Side-chain replacements in a nanobody designed against hydroxymyristoyl-ACP dehydratase

The target was hydroxymyristoyl-ACP dehydratase from Streptosporangiaceae.

Target sequence: MTALTATVLLDPDEPVLAGHYPGFPVFPGVRVVELADQTVRASAADLELAEIVSARFLRPVLPGDLITVEATLRGGDCTAVVTTDRGETARLRLRYREIGKGGNP

Starting nanobody (numbered sequentially along the chain): EVQLVESGGGLVQPGGSLRLSCAASGFTISNYVMSWVRQAPGKGLEWIGRIRPSGSTAYNPSLKSLVTISRDNSKNTLYLQMNSLRAEDTATYYCARFPPIPGLPFLGVDIWGQGTTVTVSS

In silico complex, binder last:
Amino acid sequence: MTALTATVLLDPDEPVLAGHYPGFPVFPGVRVVELADQTVRASAADLELAEIVSARFLRPVLPGDLITVEATLRGGDCTAVVTTDRGETARLRLRYREIGKGGNP
Amino acid sequence: EVQLVESGGGLVQPGGSLRLSCAASGFTISNYVMSWVRQAPGKGLEWIGRIRPSGSTAYNPSLKSLVTISRDNSKNTLYLQMNSLRAEDTATYYCARFPPIPGLPFLGVDIWGQGTTVTVSS
Repeated sequence: MTALTATVLLDPDEPVLAGHYPGFPVFPGVRVVELADQTVRASAADLELAEIVSARFLRPVLPGDLITVEATLRGGDCTAVVTTDRGETARLRLRYREIGKGGNP
Repeated sequence: EVQLVESGGGLVQPGGSLRLSCAASGFTISNYVMSWVRQAPGKGLEWIGRIRPSGSTAYNPSLKSLVTISRDNSKNTLYLQMNSLRAEDTATYYCARFPPIPGLPFLGVDIWGQGTTVTVSS
């Protein structure tokens, strides 16, 4: 079992907050999943995300939010809880696989 | 050794003012995004504001009228001025260094100070 954490800021002046994403629209929830995935892979570089088993988005992330990701990785199974000072923002269940290992979905 | 040390906390009455300091060593604060963050007892972390290398500031909208961030580059020191303090401002106050996270639209914390405690009590 590996416990992983990251703390980040969504800067109020970040251009992406104006909804002007170049090319393709990206929902705030997708960015939260990306943050959680990066948090896991920063400590487990031999793994890649195989599946988003579930994702619950309880509250949006707002400009000026300080976001804490707390992830617990057991084998390839990950639970990530994302919080702000307003409470739990997201709860994710992610499945990882070893990069370059065959035969696993 | 990179280090951040906060000071200036203590007991203050409601309606009072307080200035916190954050002395940095091992790096030059004007080269980094620096932030103040607080944590009230039993609560999560709350971002207060940040100052960019350019001197540009931004603040948590709920606190904007009550706080001011500044720095003195000759002392390598970050400041937080707080006014009109209330009981809910009781917290441990941290300064932190917030570099950009590659590939994501977030700033991540890589260095925390030890914290200084402010108690607002009537």

All structures and binding outcomes described here were predicted by computation, and none was measured.

1. The first mutant carried N31S in CDR1 of the binder, where Asn31 had no persistent contact with the target. Against the starting design, N31S likely tied on predicted binding. Ser31 was equally uninvolved, so exchanging one small polar side chain for another probably changed nothing at the interface. The starting design remained the incumbent, the best design so far.

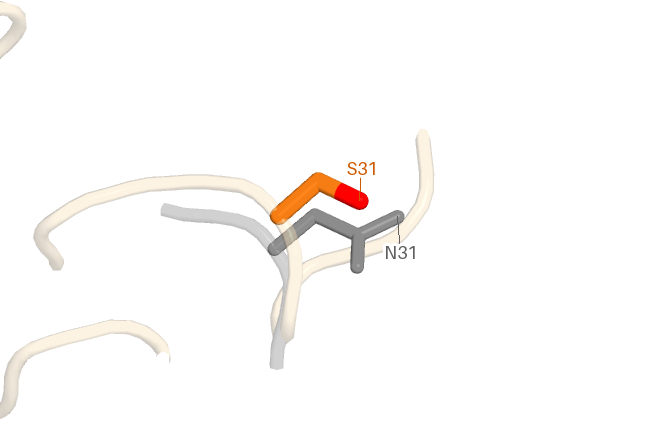
Close-up of N31S, with the old side chain in gray and the new one in orange; target residues, otherwise blue, are too distant to be drawn. These views use one predicted model apiece and draw its polar contacts as dashes; some don't hold up in repeat predictions, and the text doesn't count them.

2. T57L in CDR2 was combined with P99I in CDR3, at positions where neither original residue steadily engaged the target. According to the structural model, the pair increased binding. Leu57 and Ile99 also stayed out of contact, but the backbone of binder Pro102 gained a hydrogen bond to target Gln38. Removing a proline may have let CDR3 settle differently against the target helix, although the effects of the two replacements were not separated. Both were carried forward.

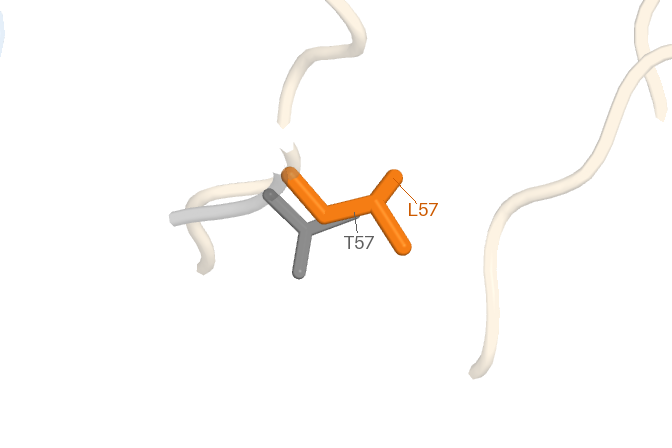
Close-up of T57L, with no target residue near enough to be drawn.

3. R50A in CDR2 was paired with F98I in CDR3. Binder Arg50 had formed salt bridges with target Asp11 and Asp13, and Phe98 had rested against target Leu9 and Leu66. With these replacements present, the binder's hold was predicted to loosen greatly. The mutant could not be placed reliably on the target, so its contacts were unknown. Loss of the positive charge facing an acidic loop was a plausible cause, but the β-branched isoleucine may also have contributed. The incumbent was retained.

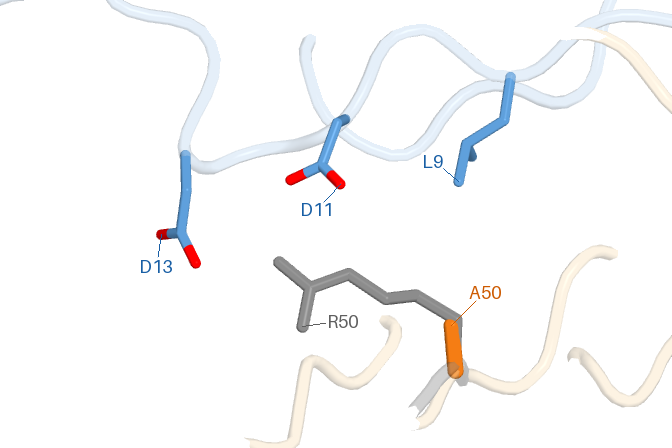
Close-up of R50A, with the mutant superimposed on the incumbent's pose and target Leu9, Asp11 and Asp13 drawn.

4. F106I altered a CDR3 residue whose ring had occupied a hydrophobic pocket formed by target Val8, Leu10, Phe27, Leu35 and Ile67. For this mutant, predicted affinity was lower than the incumbent's. Ile106 kept most of those neighbors and added target Leu9, but no longer reached Ile67. Binder Gly103 gained a backbone hydrogen bond to target Arg31, which binder Leu104 now also touched. The smaller side chain probably filled the pocket less well than an aromatic ring, and Phe106 was kept.

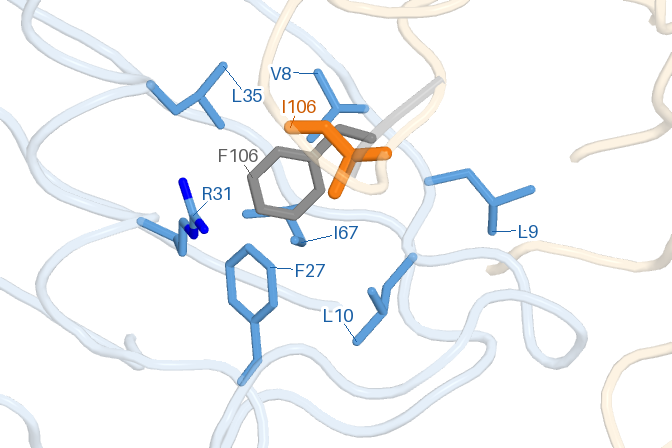
Close-up of F106I among target Val8, Leu9, Leu10, Phe27, Arg31, Leu35 and Ile67.

5. G55R placed a long, positively charged side chain in CDR2, where Gly55 had no regular partner on the target. Predicted affinity for the G55R mutant stayed about the same. Arg55 found no partner either, which suggested that the charge lay too far from the target's acidic residues to matter. It was not adopted.

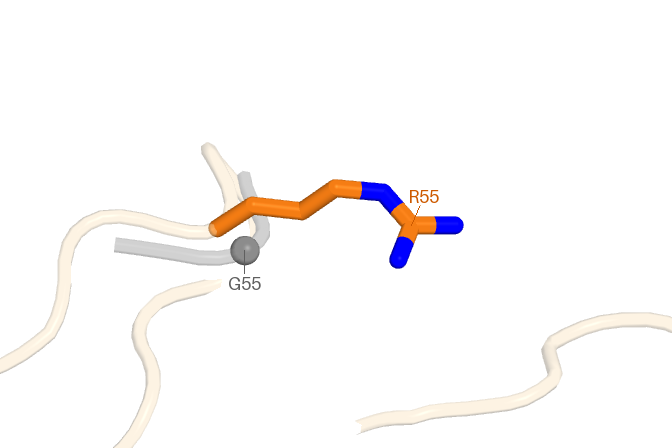
Close-up of G55R, with no target residue within drawing range.

6. G108L added a side chain in CDR3, where Gly108 had only grazed target Thr7 and Val8. Against the incumbent, G108L likely won on predicted binding. Leu108 lay against target Val8, while binder Ile101 lost its contact with that residue, binder Leu104 left target Leu35, and the hydrogen bond from binder Pro102 to target Gln38 disappeared. Position 108 sat between binder Leu107 and Val109, whose backbones hydrogen-bonded to the target strand at Leu9 and Thr7. Covering the intervening valine with an aliphatic group apparently outweighed the losses, and this mutant became the incumbent.

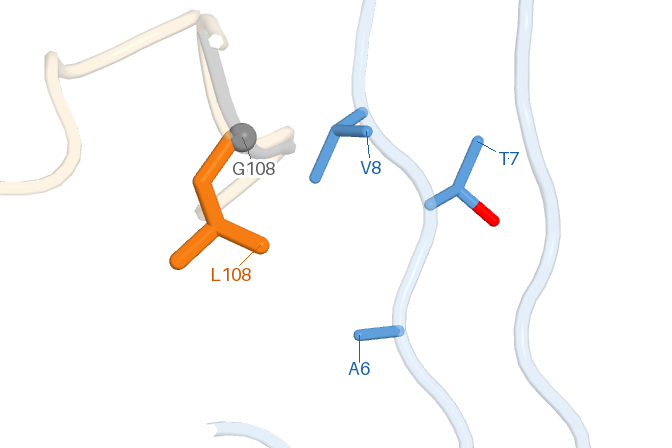
Close-up of G108L beside target Ala6, Thr7 and Val8.

7. L104Y and L108F introduced aromatic rings into CDR3, where Leu104 had touched target Glu34 and Leu108 had touched target Val8. In the structural model, the pair sharply decreased binding. Tyr104 stayed on Glu34, and Phe108 spanned target Ala6 and Val8. Binder Arg52 gained a salt bridge with target Glu14 and binder Pro105 met target Leu10, whereas framework Trp47 lost target Leu66. The bulkier rings may have shifted the binder's seating, but neither could be blamed individually. Both were discarded.

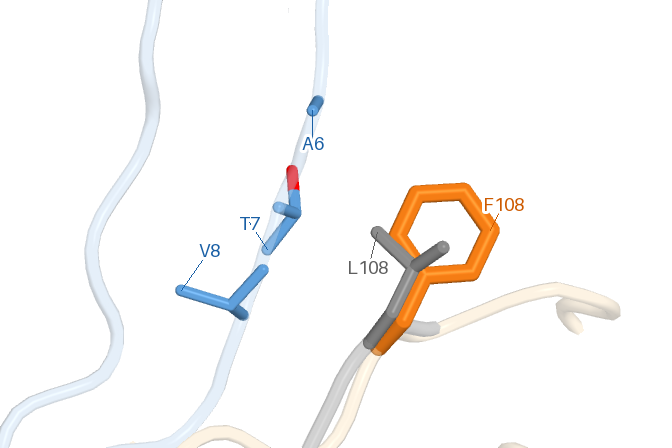
Close-up of L108F beside target Ala6, Thr7 and Val8.

8. G55R was tested again, now in the design containing Leu108, with Gly55 still clear of the target. This mutant's predicted affinity was similar to the incumbent's. Arg55 again made no lasting contact, and a new contact between binder Pro105 and target Leu10 brought no evident benefit. Gly55 was retained.

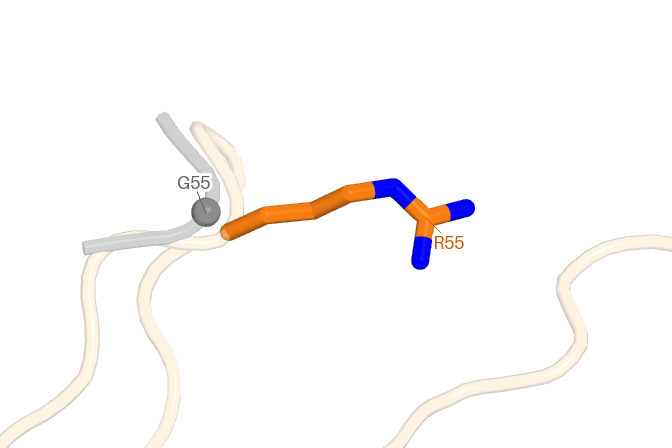
Close-up of G55R, with no target residue close enough to appear.

9. A58M in CDR2 was combined with L104Y in CDR3. Ala58 had lightly brushed target Pro12 and Asp13, and Leu104 had lain against target Glu34. With both replacements in place, the binder's hold was expected to weaken greatly. Met58 made fuller contact with Pro12 and Asp13, and Tyr104 remained on Glu34. Binder Pro105 gained contact with target Leu10 and a backbone hydrogen bond with target Asp11. These gains did not explain the result. L104Y had now appeared in two strongly disfavored mutants, which made it suspect, although it was never tested alone. The incumbent stood.

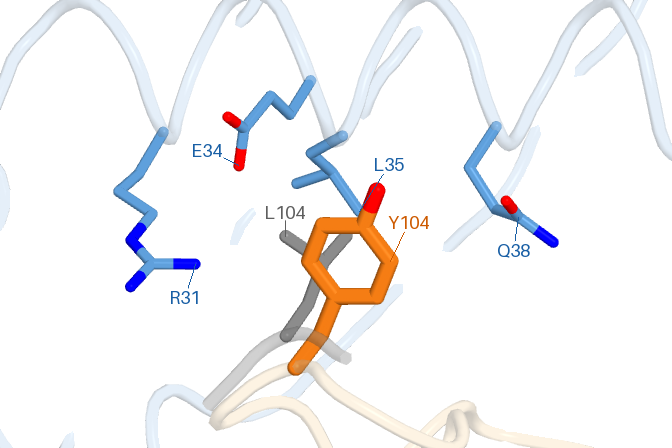
Close-up of L104Y near target Arg31, Glu34, Leu35 and Gln38.

10. L108Y exchanged the CDR3 leucine that covered target Val8 for tyrosine. Predicted affinity for this mutant went down. Tyr108 still touched Val8, and binder Pro105 again acquired contact with target Leu10 and a backbone hydrogen bond with target Asp11. Together with the Phe108 mutant, this suggested that a flat, bulky ring suited the strand surface less well than an aliphatic side chain. Leu108 was kept.

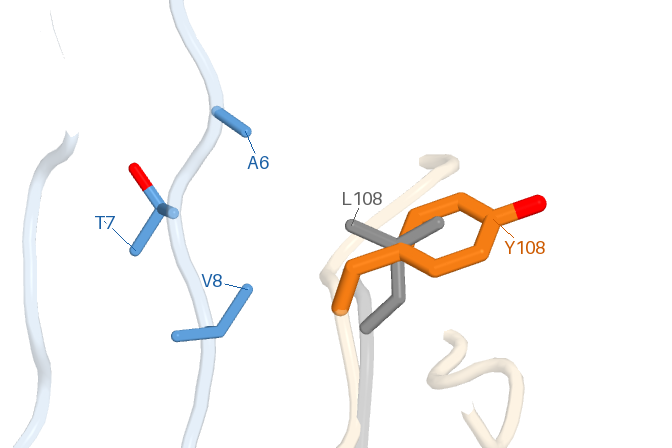
Close-up of L108Y beside target Ala6, Thr7 and Val8.

11. S54N in CDR2 was paired with F98L in CDR3. Ser54 had no stable contact with the target, and Phe98 had leaned on target Leu9. Against the incumbent, the pair likely won on predicted binding. Asn54 remained unengaged and Leu98 kept the contact with Leu9, so the contacts offered no clear explanation. Leucine may have fitted that hydrophobic spot more comfortably, but its effect was not isolated. Both replacements entered the incumbent.

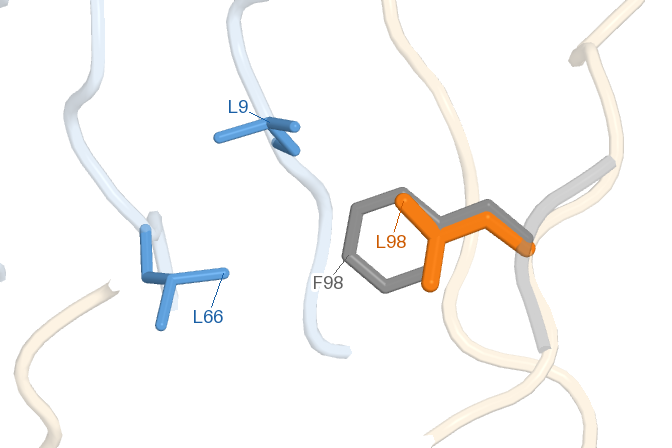
Close-up of F98L with target Leu9 and Leu66.

12. N54D in CDR2 was combined with F106Y in CDR3. Asn54 had lacked a target partner, while Phe106 had sat among target Val8, Leu10, Phe27, Leu35 and Ile67. According to the structural model, the pair left binding essentially unaffected. Asp54 formed no lasting contact. Tyr106 stayed in the pocket, losing Leu10 but forming a hydrogen bond to the backbone of target Arg31. Preserving the ring probably preserved most of the fit. Neither replacement was adopted.

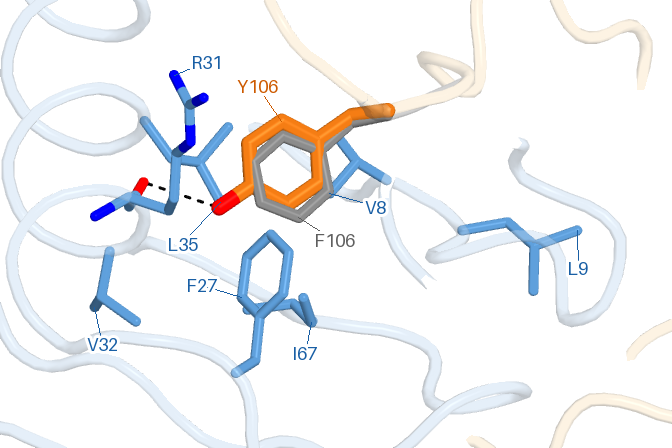
Close-up of F106Y among target Val8, Leu9, Phe27, Arg31, Val32, Leu35 and Ile67.

13. F106Y was then made alone, replacing the phenylalanine in that same hydrophobic pocket. With this replacement present, the binder's grip was predicted to hold about steady. Tyr106 again lost target Leu10 and hydrogen-bonded to the backbone of target Arg31, this time also resting against that residue. The new bond may only have repaid the cost of burying a hydroxyl group. The incumbent kept Phe106.

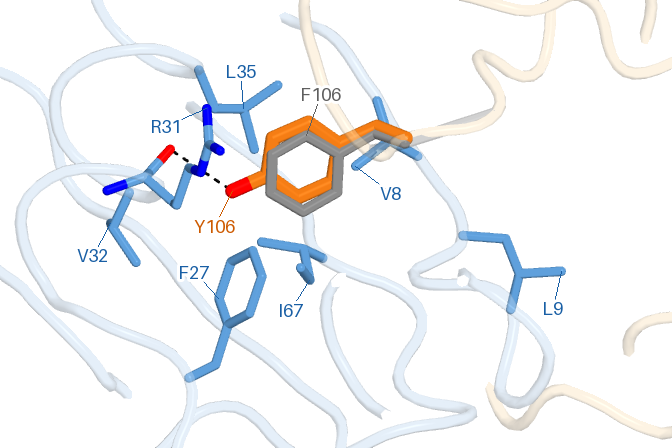
Close-up of F106Y, with target Val8, Leu9, Phe27, Arg31, Val32, Leu35 and Ile67 drawn.

14. V109L lengthened a CDR3 residue that had both touched target Thr7 and shared a backbone hydrogen bond with it. For this mutant, computed affinity was similar to the incumbent's. Leu109 kept those interactions and also reached target Val8 and Leu66, while binder Leu107 lost its packing against target Leu9. The gain and the loss may have cancelled, and Val109 was retained.

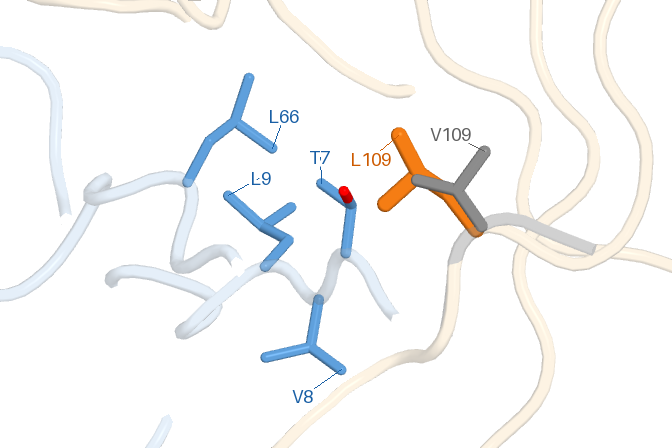
Close-up of V109L with target Thr7, Val8, Leu9 and Leu66.

15. N54S restored the original serine at a CDR2 position without target contacts, and V109A shortened the CDR3 side chain lying on target Thr7. Predicted affinity for the double mutant stayed about the same. Ser54 remained unengaged, and Ala109 gave up the packing against Thr7 but kept the backbone hydrogen bond. Position 109 therefore seemed to act mainly through its backbone. The tie also hinted that F98L had mattered more than S54N in mutant 11. The incumbent was unchanged.

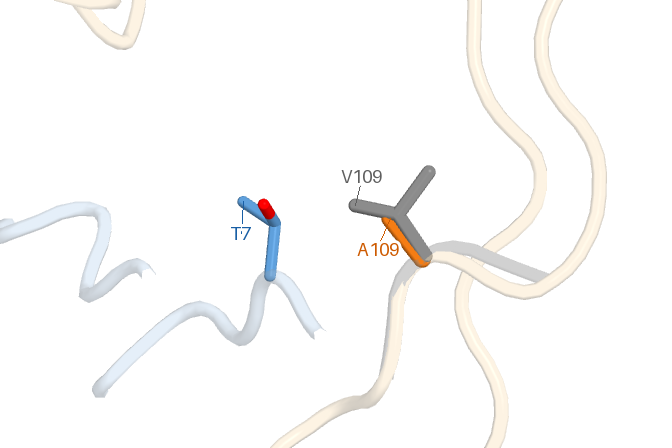
Close-up of V109A beside target Thr7.

16. G103M added a flexible hydrophobic side chain in CDR3, where Gly103 had made only glancing contact with target Arg31. Against the incumbent, G103M likely tied on predicted binding. Met103 engaged Arg31 no more firmly, so the added atoms probably buried little target surface. The replacement was not carried forward.

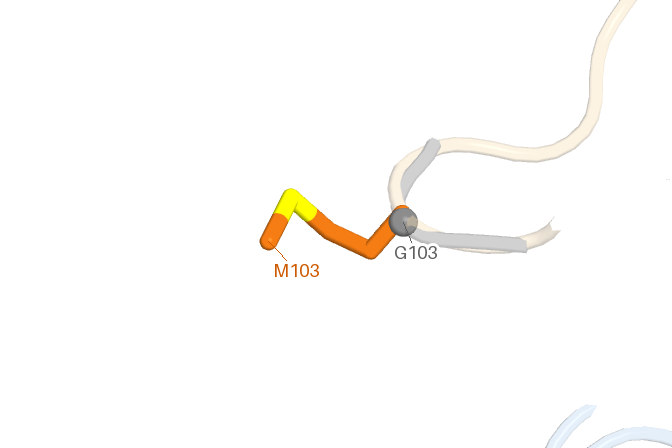
Close-up of G103M, with no target residue near enough to be shown.

The best design overall was mutant 11, which differed from the start by S54N, T57L, F98L, P99I and G108L. Its predicted binding was far better than that of the starting nanobody, and its interface was modelled with confidence.

Final sequence: EVQLVESGGGLVQPGGSLRLSCAASGFTISNYVMSWVRQAPGKGLEWIGRIRPNGSLAYNPSLKSLVTISRDNSKNTLYLQMNSLRAEDTATYYCARLIPIPGLPFLLVDIWGQGTTVTVSS

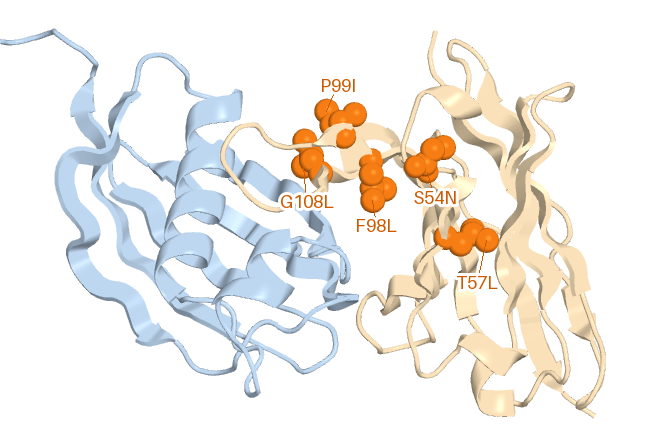
The whole final complex, with the target in pale blue, the binder in pale orange and the side chains that differ from the start as orange spheres.

Overall, the predictions favored a binder whose CDR3 ran along the target strand from Thr7 to Leu9, secured by backbone hydrogen bonds from Leu107 and Val109. Between those residues they favored leucine at position 108, covering target Val8, over glycine or tyrosine. Position 109 appeared to tolerate alanine, valine or leucine. At binder position 106 they favored an aromatic ring, either phenylalanine or tyrosine, in the pocket lined by target Val8, Phe27, Leu35 and Ile67. Binder Leu98 against target Leu9 was favored together with Asn54, as was Leu57 together with Ile99.

Around this core, the favored design kept binder Arg50 paired with target Asp11 and Asp13, and binder Arg52 with Asp11. It also kept hydrophobic framework contacts, none of which was tested by replacement: Val37 with target Leu66, Trp47 with target Leu9, Pro12, Gly64 and Leu66, and Trp112 with target Thr7. The replacements tried at binder positions 31, 55 and 103 made little predicted difference. The predictions argued against shrinking Phe106 to isoleucine and against an aromatic ring at position 108. On the less certain evidence of double mutants, they also argued against tyrosine at position 104 and against removing the Arg50 charge alongside F98I.